The target is the bacterial sulfur carrier protein ThiS.

Target sequence: MNITVNGESKELEESVTVATLMDQLGYTGNIGAVAVNMSFIPSDKYRETVLKEGDEVEILAPVCGG

Starting antibody Fv, with its heavy chain (HC) and light chain (LC) each numbered sequentially: VH: QVQLVQSGAEVRKPGASVKVSCKASGDTSSYRAFSWVRQAPGQGLEWMGSILPVNGIAAYAQKFQGRVTITADESTSTAYMELSSLRSEDTAIYYCARSGGYTIVMDSWGKGTLVTVSS VL: DIQMTQSPSTLSASIGDRVTITCRASEGIRNRLAWYQQKPGKAPKLLIYKASSLESGAPSRFSGSGSGTDFTLTISSLQPDDFATYYCQQFSLRSSTFGGGTKLEIK

Computed backbone of the complex, before any changes:
């Protein structure tokens, strides 16, 4: 299936959750903010939120360094 | 129902810094972002940045990157915006706003804080 | 950053007119667009979110349409309370951009 993440296309396997997506993108733990189709997803809902074809995902995560 | 109370008007000289506060009451969820938007006299709205209180992560408009710092105190439901190296063109009304529960649009706005930068 | 071009910058109209205001994004934003109304000396007020969803409490004469890059705010029959400045906004978790505004004046 195809989704967008921060405006860029990503090809994923079927039935990928938000939790799995965050792990695949290299985000550790629950240290980000995530919206799916403009709806904020609480971190305790990451594992139960299944992504679908055409979903728009936005991720805001901490800036490292500095 | 969210209500946002901003700190009072400020006068500063060029080169100084200013810190404006915004306290939320009513619905104080840590999952609702605070946003800062400014408006110079006779000008349009300009988004400066936003912060999510639950994890303290902020995003900034590129124009203000390096000069603005947005923070939040989850325990008091208060956000802060600090703008450094002030110039006369920073004279504006500074609004705080909060997002709604299902969306990330600004559905609640403070009354604004006038910041005047003059020599 | 995504540029938002709003037109016209000023619009003169009479009570009862049908009014349209347009907003164009420099790249596709799907339906990540909101419309705000601002009266002099007041904070902005949300009217429309997700391009076409009317905010609770906003008058039903306001409607939004469009997707992708081209968006329209329509007032079906202008009322005295509608003379104000209108702003579009692209919104995302990571960034936001306002259009330059449209001042709606009485003719």
């Amino acid at each position: 299936m195809n989704i967008t993440v921060n405006g860029e296309s990503k090809e994923l396997e079927e039935s990928v959750t938000v939790a799995t997506l965050m792990d695949q993108l290299g985000y550790t733990g629950n240290i980000g903010a995530v919206a799916v189709n403009m709806s904020f997803i609480p971190s305790d809902k990451y594992r139960e939120t299944v992504l679908k074809e055409g979903d728009e995902v936005e991720i805001l995560a901490p800036v490292c360094g500095g | 129902q969210v209500q946002l109370v901003q700190s009072g008007a400020e006068v500063r000289k060029p080169g100084a810094s200013v810190k404006v506060s915004c306290k939320a009451s009513g619905d104080t969820s840590s999952y609702r972002a605070f946003s800062w938007v400014r408006q110079a006299p006779g000008q349009g709205l300009e988004w400066m940045g936003s912060i999510l209180p639950v994890n303290g992560i902020a995003a900034y408009a590129q124009k203000f990157q390096g000069r603005v710092t947005i923070t939040a105190d989850e325990s008091t439901s208060t956000a802060y915006m600090e703008l450094s190296s002030l110039r006369s063109e920073d004279t504006a009304i500074y609004y705080c706003a909060r997002s709604g529960g299902y969306t990330i649009v600004m559905d609640s706005w403070g009354k604004g804080t006038l910041v005047t930068v003059s020599s | 950053d995504i540029q938002m071009t709003q037109s016209p910058s000023t619009l003169s109209a009479s009570i009862g007119d049908r009014v349209t205001i347009t907003c164009r994004a420099s790249e596709g934003i799907r339906n990540r667009l909101a419309w705000y109304q601002q009266k002099p000396g007041k904070a902005p007020k949300l009217l429309i979110y997700k391009a076409s969803s009317l905010e609770s409490g906003a008058p039903s004469r306001f409607s939004g349409s469009g997707s992708g890059t081209d968006f329209t705010l329509t007032i079906s029959s202008l009322q005295p309370d509608d003379f104000a400045t209108y702003y579009c906004q692209q919104f995302s978790l990571r960034s936001s951009t306002f259009g330059g505004g449209t001042k709606l004046e009485i003719k």

All structures and binding outcomes here are computed predictions, and none has been measured in an experiment.

The first design swaps Y to I at HC position 102, I to N at HC position 104 and L to V at LC position 93. HC Y102 makes a backbone-mediated hydrogen bond with target S39, and HC I104 grazes target M38 and E58. LC L93 lies against target A33, V34, E58 and L60, with a backbone-mediated bond to E58. In a word, predicted binding is worse than at the start. No reliable pose emerges, and no swap can be singled out.

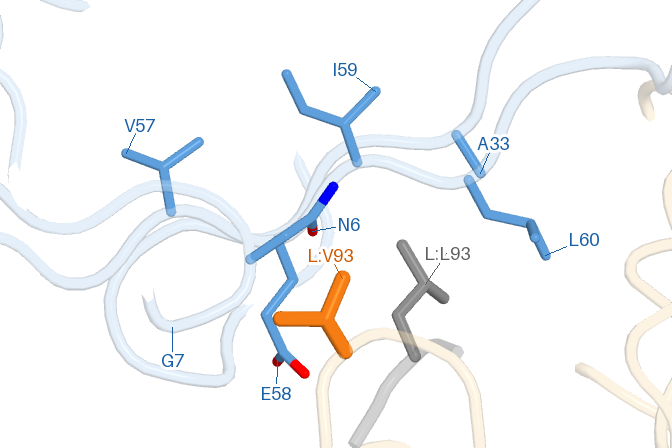
L to V at LC position 93, overlaid on the earlier pose near target A33, E58 and L60, with the old side chain gray, the new one orange and the target blue. Here and below, any dashes link polar atoms that lie close in one sampled model; only those that persist from model to model count as bonds in the text.

Next, Y to L at HC position 102 is examined alone, again replacing the residue bonded to target S39. Predicted binding is enhanced, making this the best design so far. HC L102 forms a backbone-to-backbone hydrogen bond with target F40, perhaps because the smaller side chain lets the loop settle closer.

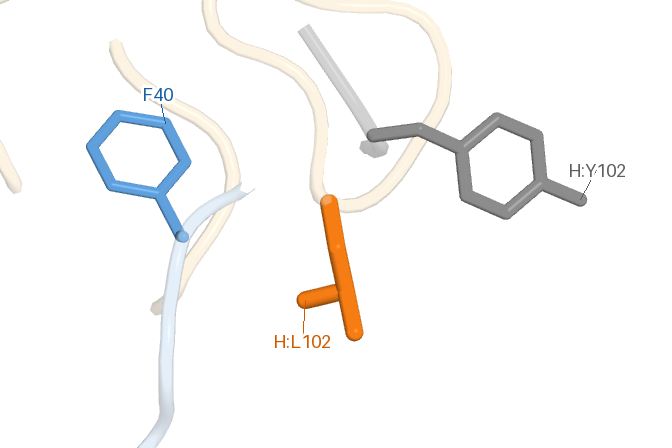
Y to L at HC position 102, beside target F40.

That leucine, bonded to target F40, is then swapped: L to W at HC position 102. With tryptophan in place, the target is predicted to be engaged less well. The bond survives and the ring reaches target P42. HC Y31 gains contact with target F40, but HC I104 and LC L93 lose theirs, suggesting that the bulk disturbs neighboring packing.

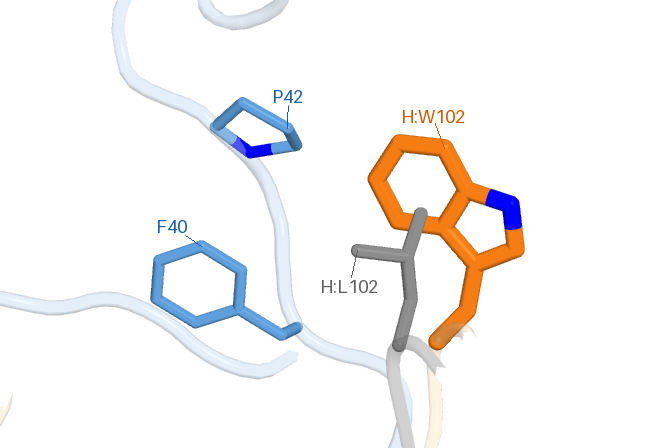
L to W at HC position 102, with target F40 and P42.

The swap of L to P at LC position 93 replaces a residue that now touches target A33, V34, F40 and E58 through L60. In terms of predicted binding, it makes the binder inferior to the best design so far. No dependable pose results. Proline lacks leucine's reach and backbone NH, which could cost both the packing and the bond to target E58.

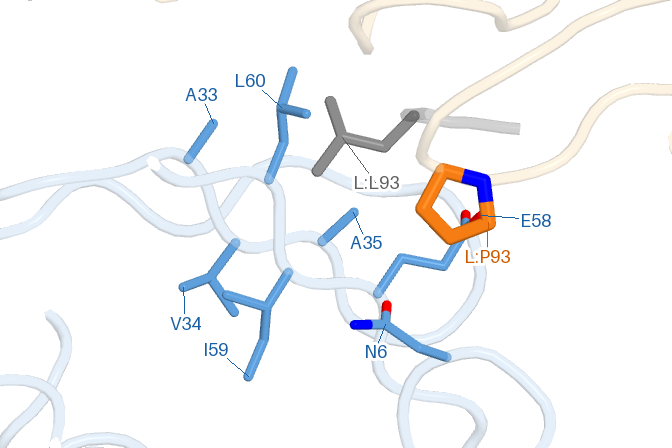
L to P at LC position 93, overlaid on the earlier pose near target A33, V34 and E58.

Another design combines L to F at HC position 102, R to I at LC position 32 and L to F at LC position 93. Besides the two leucines at target F40, it replaces an arginine that rests on target M38 and forms a salt bridge with E56. The prediction, in short, is far worse. The pose is uncertain, so added bulk and lost charge cannot be told apart as causes.

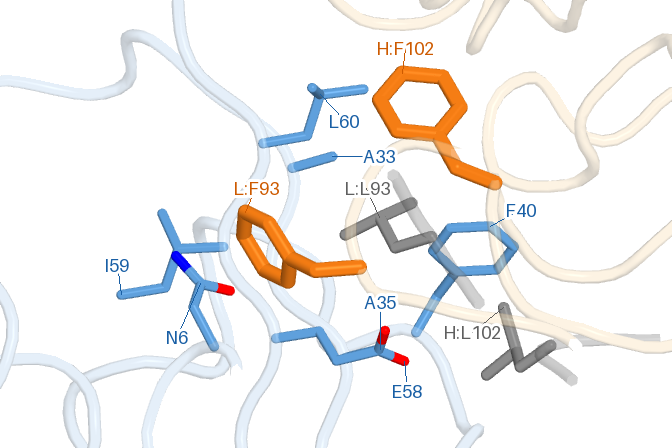
L to F at LC position 93 and HC position 102, overlaid on the earlier pose around target F40 and L60.

Three HC swaps are examined next: G to V at position 101, L to Y at position 102 and I to L at position 104. G101 has no persistent contact, L102 bonds to target F40, and I104 covers target M38 and F40 while bonding to the M38 backbone. Predicted binding is diminished. HC V101 only grazes target F40, HC Y102 returns to target S39, and HC L104 keeps the packing without the bond. Losing both backbone-to-backbone bonds is a plausible cause.

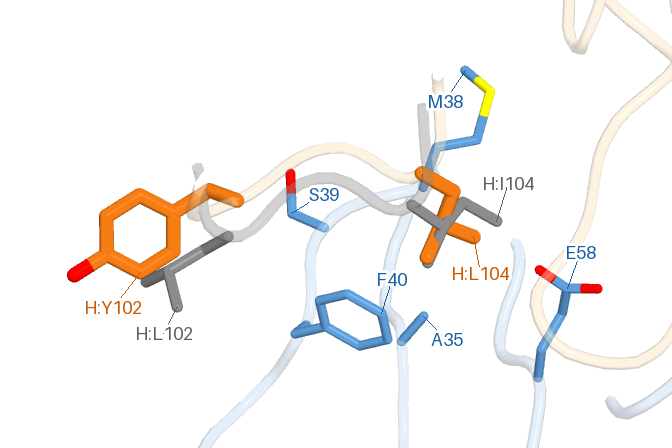
I to L at HC position 104 and L to Y at HC position 102, near target M38, S39 and F40.

The next design swaps L to I at HC position 102, L to F at LC position 93 and R to F at LC position 94. The leucines both meet target F40, and the arginine lies against target N6. With these in place, modelled engagement is poorer, and the pose is too uncertain to show why.

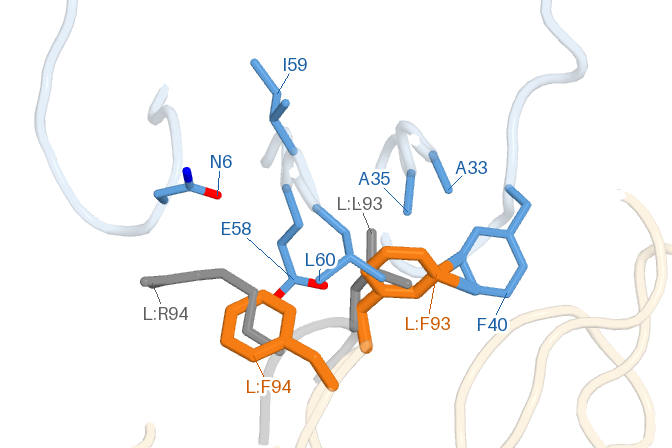
L to F at LC position 93 and R to F at LC position 94, near target N6, E58 and L60.

Three LC side chains are then shortened: R to G at position 32, L to A at position 93 and R to N at position 94. The originals contact target M38 and E56, the strands around A33 and I59, and N6, respectively. The binder is predicted to be far inferior to the best design so far. It finds no convincing pose, probably because so much contact surface disappears at once.

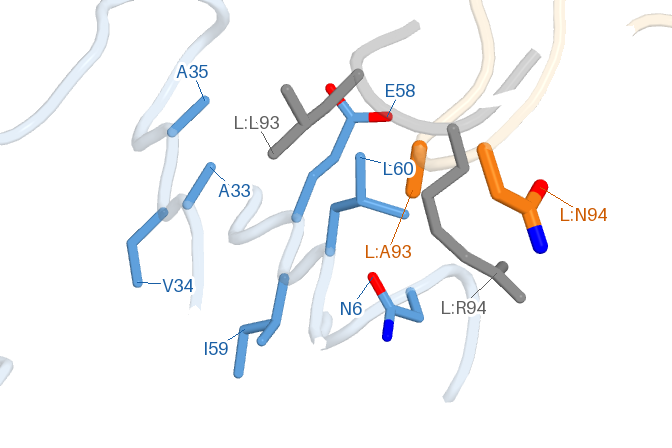
L to A at LC position 93 and R to N at LC position 94, overlaid on the earlier pose near target N6, A33 and E58.

Another design swaps I to A at HC position 57, R to H at LC position 30 and R to N at LC position 94. The isoleucine touches target L60 and P62, LC R30 pairs with target E56, and LC R94 meets target N6. In a word, the forecast is worse. No pose is trustworthy, though lost hydrophobic contact and positive charge could both contribute.

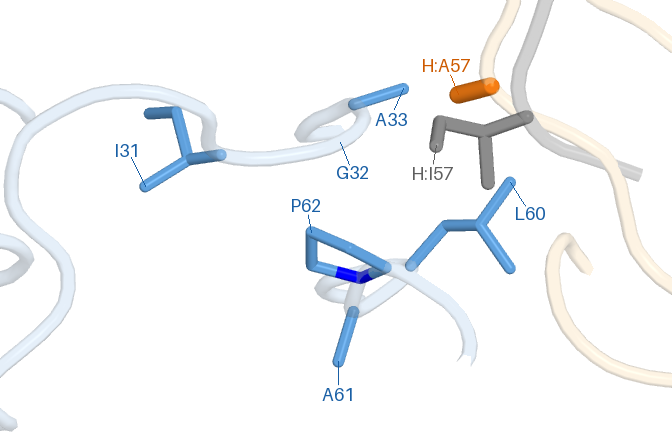
I to A at HC position 57, near target L60, A61 and P62.

Here three HC swaps are examined: A to F at position 33, G to D at position 101 and T to P at position 103. The alanine touches target F40, the glycine has no lasting contact, and the threonine brushes target M38 through F40. Predicted binding is greatly enhanced, and this becomes the best design so far.

HC F33 and P103 both press against target F40, while HC D101 only skims the surface. HC N55 gains a hydrogen bond to the target N30 backbone, and HC L102 trades its F40 bond for packing on target M38. Enclosing the exposed aromatic ring with a phenylalanine and a rigid proline may explain the gain, though no swap is tested separately.

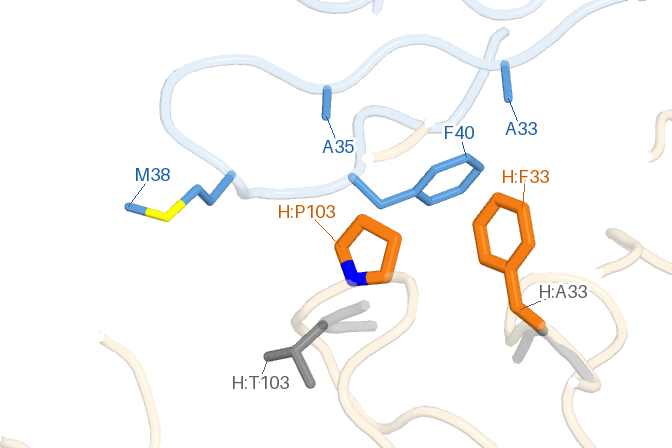
T to P at HC position 103 and A to F at HC position 33, near target M38 and F40, with the old binder overlaid on the new pose.

The following design swaps I to V at HC position 57 and R to W at LC position 94. The isoleucine now spans target G32 and L60 through P62, and the arginine touches target N6, I59 and L60. With both swaps in place, the target is predicted to be held less well. Valine keeps the same partners, while tryptophan keeps N6 but exchanges I59 and L60 for E58. Either looser packing or that shift could be responsible.

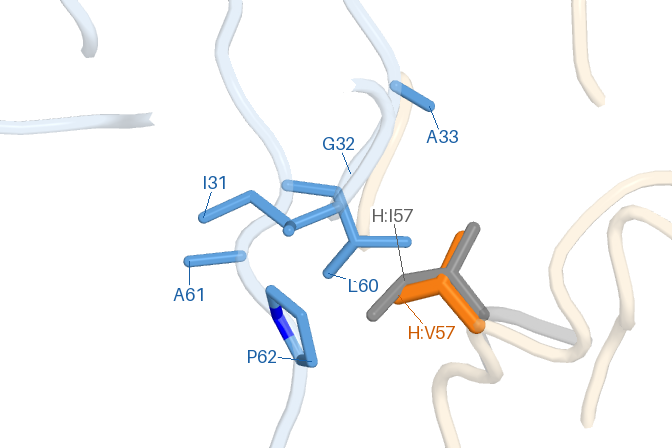
I to V at HC position 57, near target G32, L60 and P62.

The swap of L to Y at LC position 93 again replaces the leucine lying across target A33, V34 and E58 through L60. For predicted binding, it is inferior to the best design so far. Tyrosine keeps the E58 bond, reaches target A35 and bonds to the V34 backbone, but both it and LC R94 lose target I59. Leucine's shape seems to suit this site better than an extra hydrogen bond does.

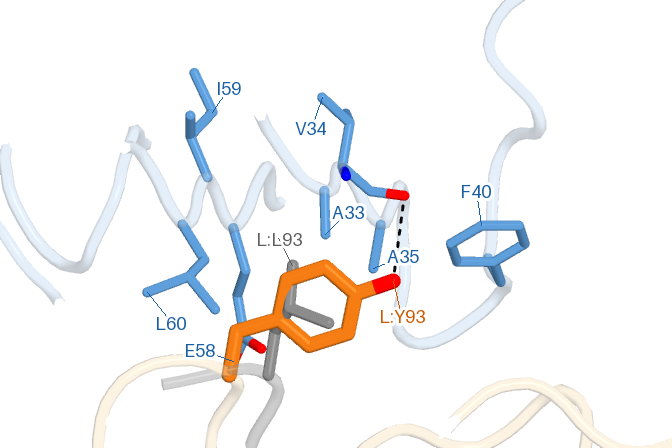
L to Y at LC position 93, with target V34, A35, E58 and I59.

Next comes F to Y at HC position 33, adding a hydroxyl to a ring that rests on target F40. The one-word prediction is worse. The F40 contact persists and HC L52 gains target A33, so the contacts do not explain the decline. The hydroxyl may be poorly accommodated in these nonpolar surroundings.

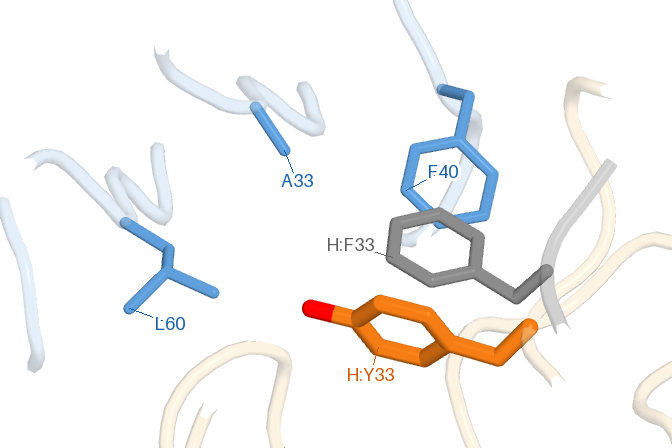
F to Y at HC position 33, near target A33, F40 and L60.

Here N to F at HC position 55 is examined, where asparagine hydrogen-bonds to the backbone of target N30 and G32. Predicted binding is sharply diminished. Phenylalanine lies against target G32 and A33 but cannot make those bonds, while HC I57 loses target G32 and HC A59 loses target L60. This exposed backbone apparently needs a small polar partner.

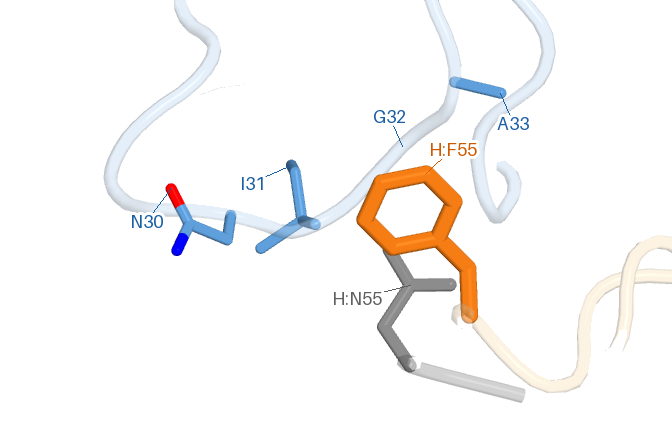
N to F at HC position 55, beside target N30 through A33.

The swap of R to M at LC position 32 replaces the arginine that contacts target M38 and pairs with E56. With methionine in place, modelled engagement is weaker. The M38 contact remains and LC S92 gains a hydrogen bond to target E58, but the salt bridge is gone. A nonpolar side chain may be a poor neighbor for these glutamates.

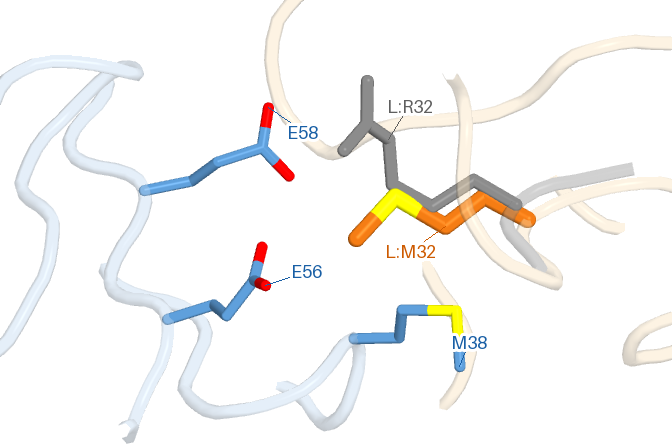
R to M at LC position 32, with target M38, E56 and E58.

Two HC swaps follow, Y to R at position 31 and I to P at position 57. The tyrosine covers target F40 and P42, and the isoleucine target G32 and L60 through P62. The binder is expected to be far inferior to the best design so far. Arginine gains a salt bridge with target D44 but leaves F40, proline loses target G32, and HC N55 loses its bond to target N30. The new charge pair apparently cannot offset these losses.

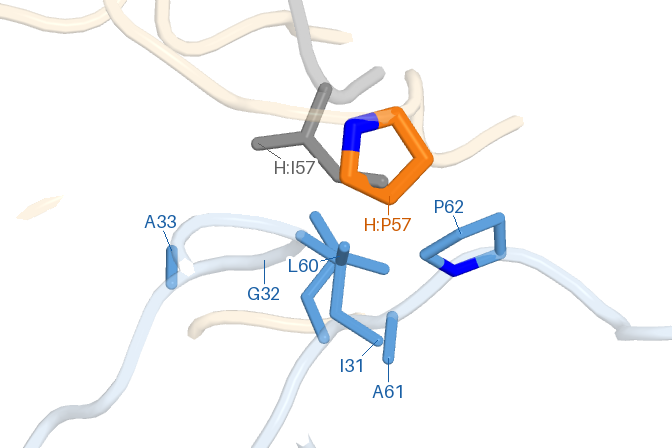
I to P at HC position 57, near target G32, L60 and P62.

Another design swaps S to T at HC position 30 and I to N at HC position 104, neither of which now touches the target consistently. In a word, predicted binding is better, and this is the new best design so far. Neither replacement makes steady contact either, although LC R32 adds a salt bridge with target E58. The benefit is probably indirect, and the contacts do not reveal which swap supplies it.

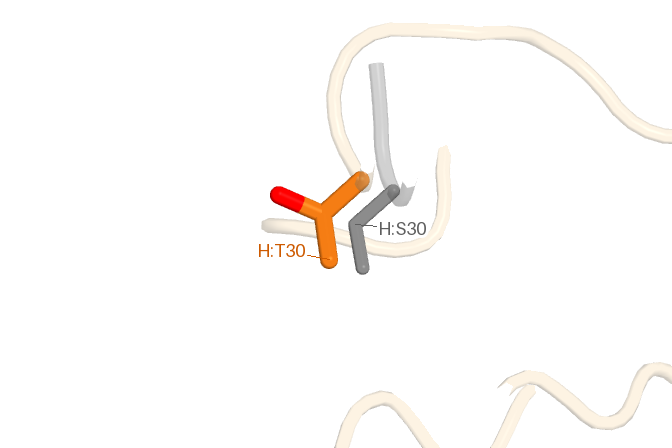
S to T at HC position 30, with no target residue near enough to draw.

Here R to N at LC position 32 is examined, replacing an arginine that touches target M38 and pairs with both E56 and E58. Predicted binding is essentially unaffected, and the arginine stays. Asparagine keeps M38 but loses the salt bridges, and HC L102, LC K50 and LC F91 lose contact with M38. New hydrogen bonds from LC S92 and R94 to target E58 may compensate. Given methionine's result, polarity may matter more here than charge.

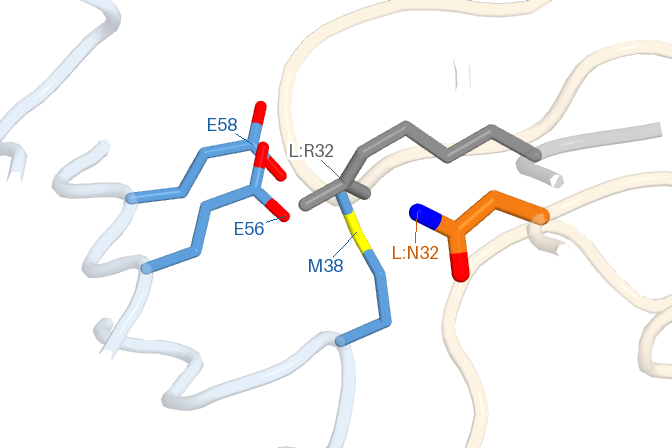
R to N at LC position 32, with target M38, E56 and E58.

The best design overall keeps the starting LC and carries T30, F33, D101, L102, P103 and N104 in the HC. It is predicted to bind far better than the start, with a confidently modelled interface.

Its sequence: VH: QVQLVQSGAEVRKPGASVKVSCKASGDTSTYRFFSWVRQAPGQGLEWMGSILPVNGIAAYAQKFQGRVTITADESTSTAYMELSSLRSEDTAIYYCARSGDLPNVMDSWGKGTLVTVSS VL: DIQMTQSPSTLSASIGDRVTITCRASEGIRNRLAWYQQKPGKAPKLLIYKASSLESGAPSRFSGSGSGTDFTLTISSLQPDDFATYYCQQFSLRSSTFGGGTKLEIK

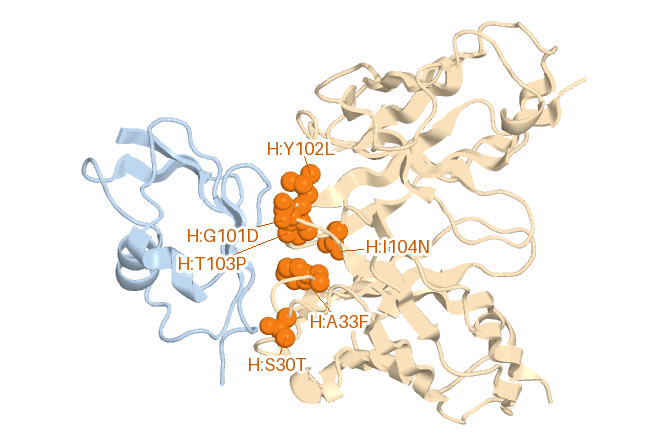
The whole final complex, with the target pale blue, the binder pale orange and side chains that differ from the start as orange spheres.

The predictions favor a binder that surrounds target F40 with aromatic and hydrophobic side chains, here HC Y31, F33, L52 and P103, alongside a backbone bond from HC D101. At HC position 102, which ends up against target M38, they prefer leucine to tyrosine or tryptophan. They favor aliphatic residues over the patch around target L60, namely LC L93 and HC I57, and a small polar residue, HC N55, against the backbone of target N30 and G32. Target E56 and E58 suit polar partners such as LC R30 and R32, although asparagine serves about as well at LC position 32.

The predictions disfavor replacing LC L93, adding a hydroxyl to HC F33, and putting nonpolar residues at HC position 55 or LC position 32. Designs replacing HC I57 or LC R94 also fare worse, though always in company with other swaps. A new hydrogen bond or salt bridge is not enough for a predicted gain when existing packing is lost.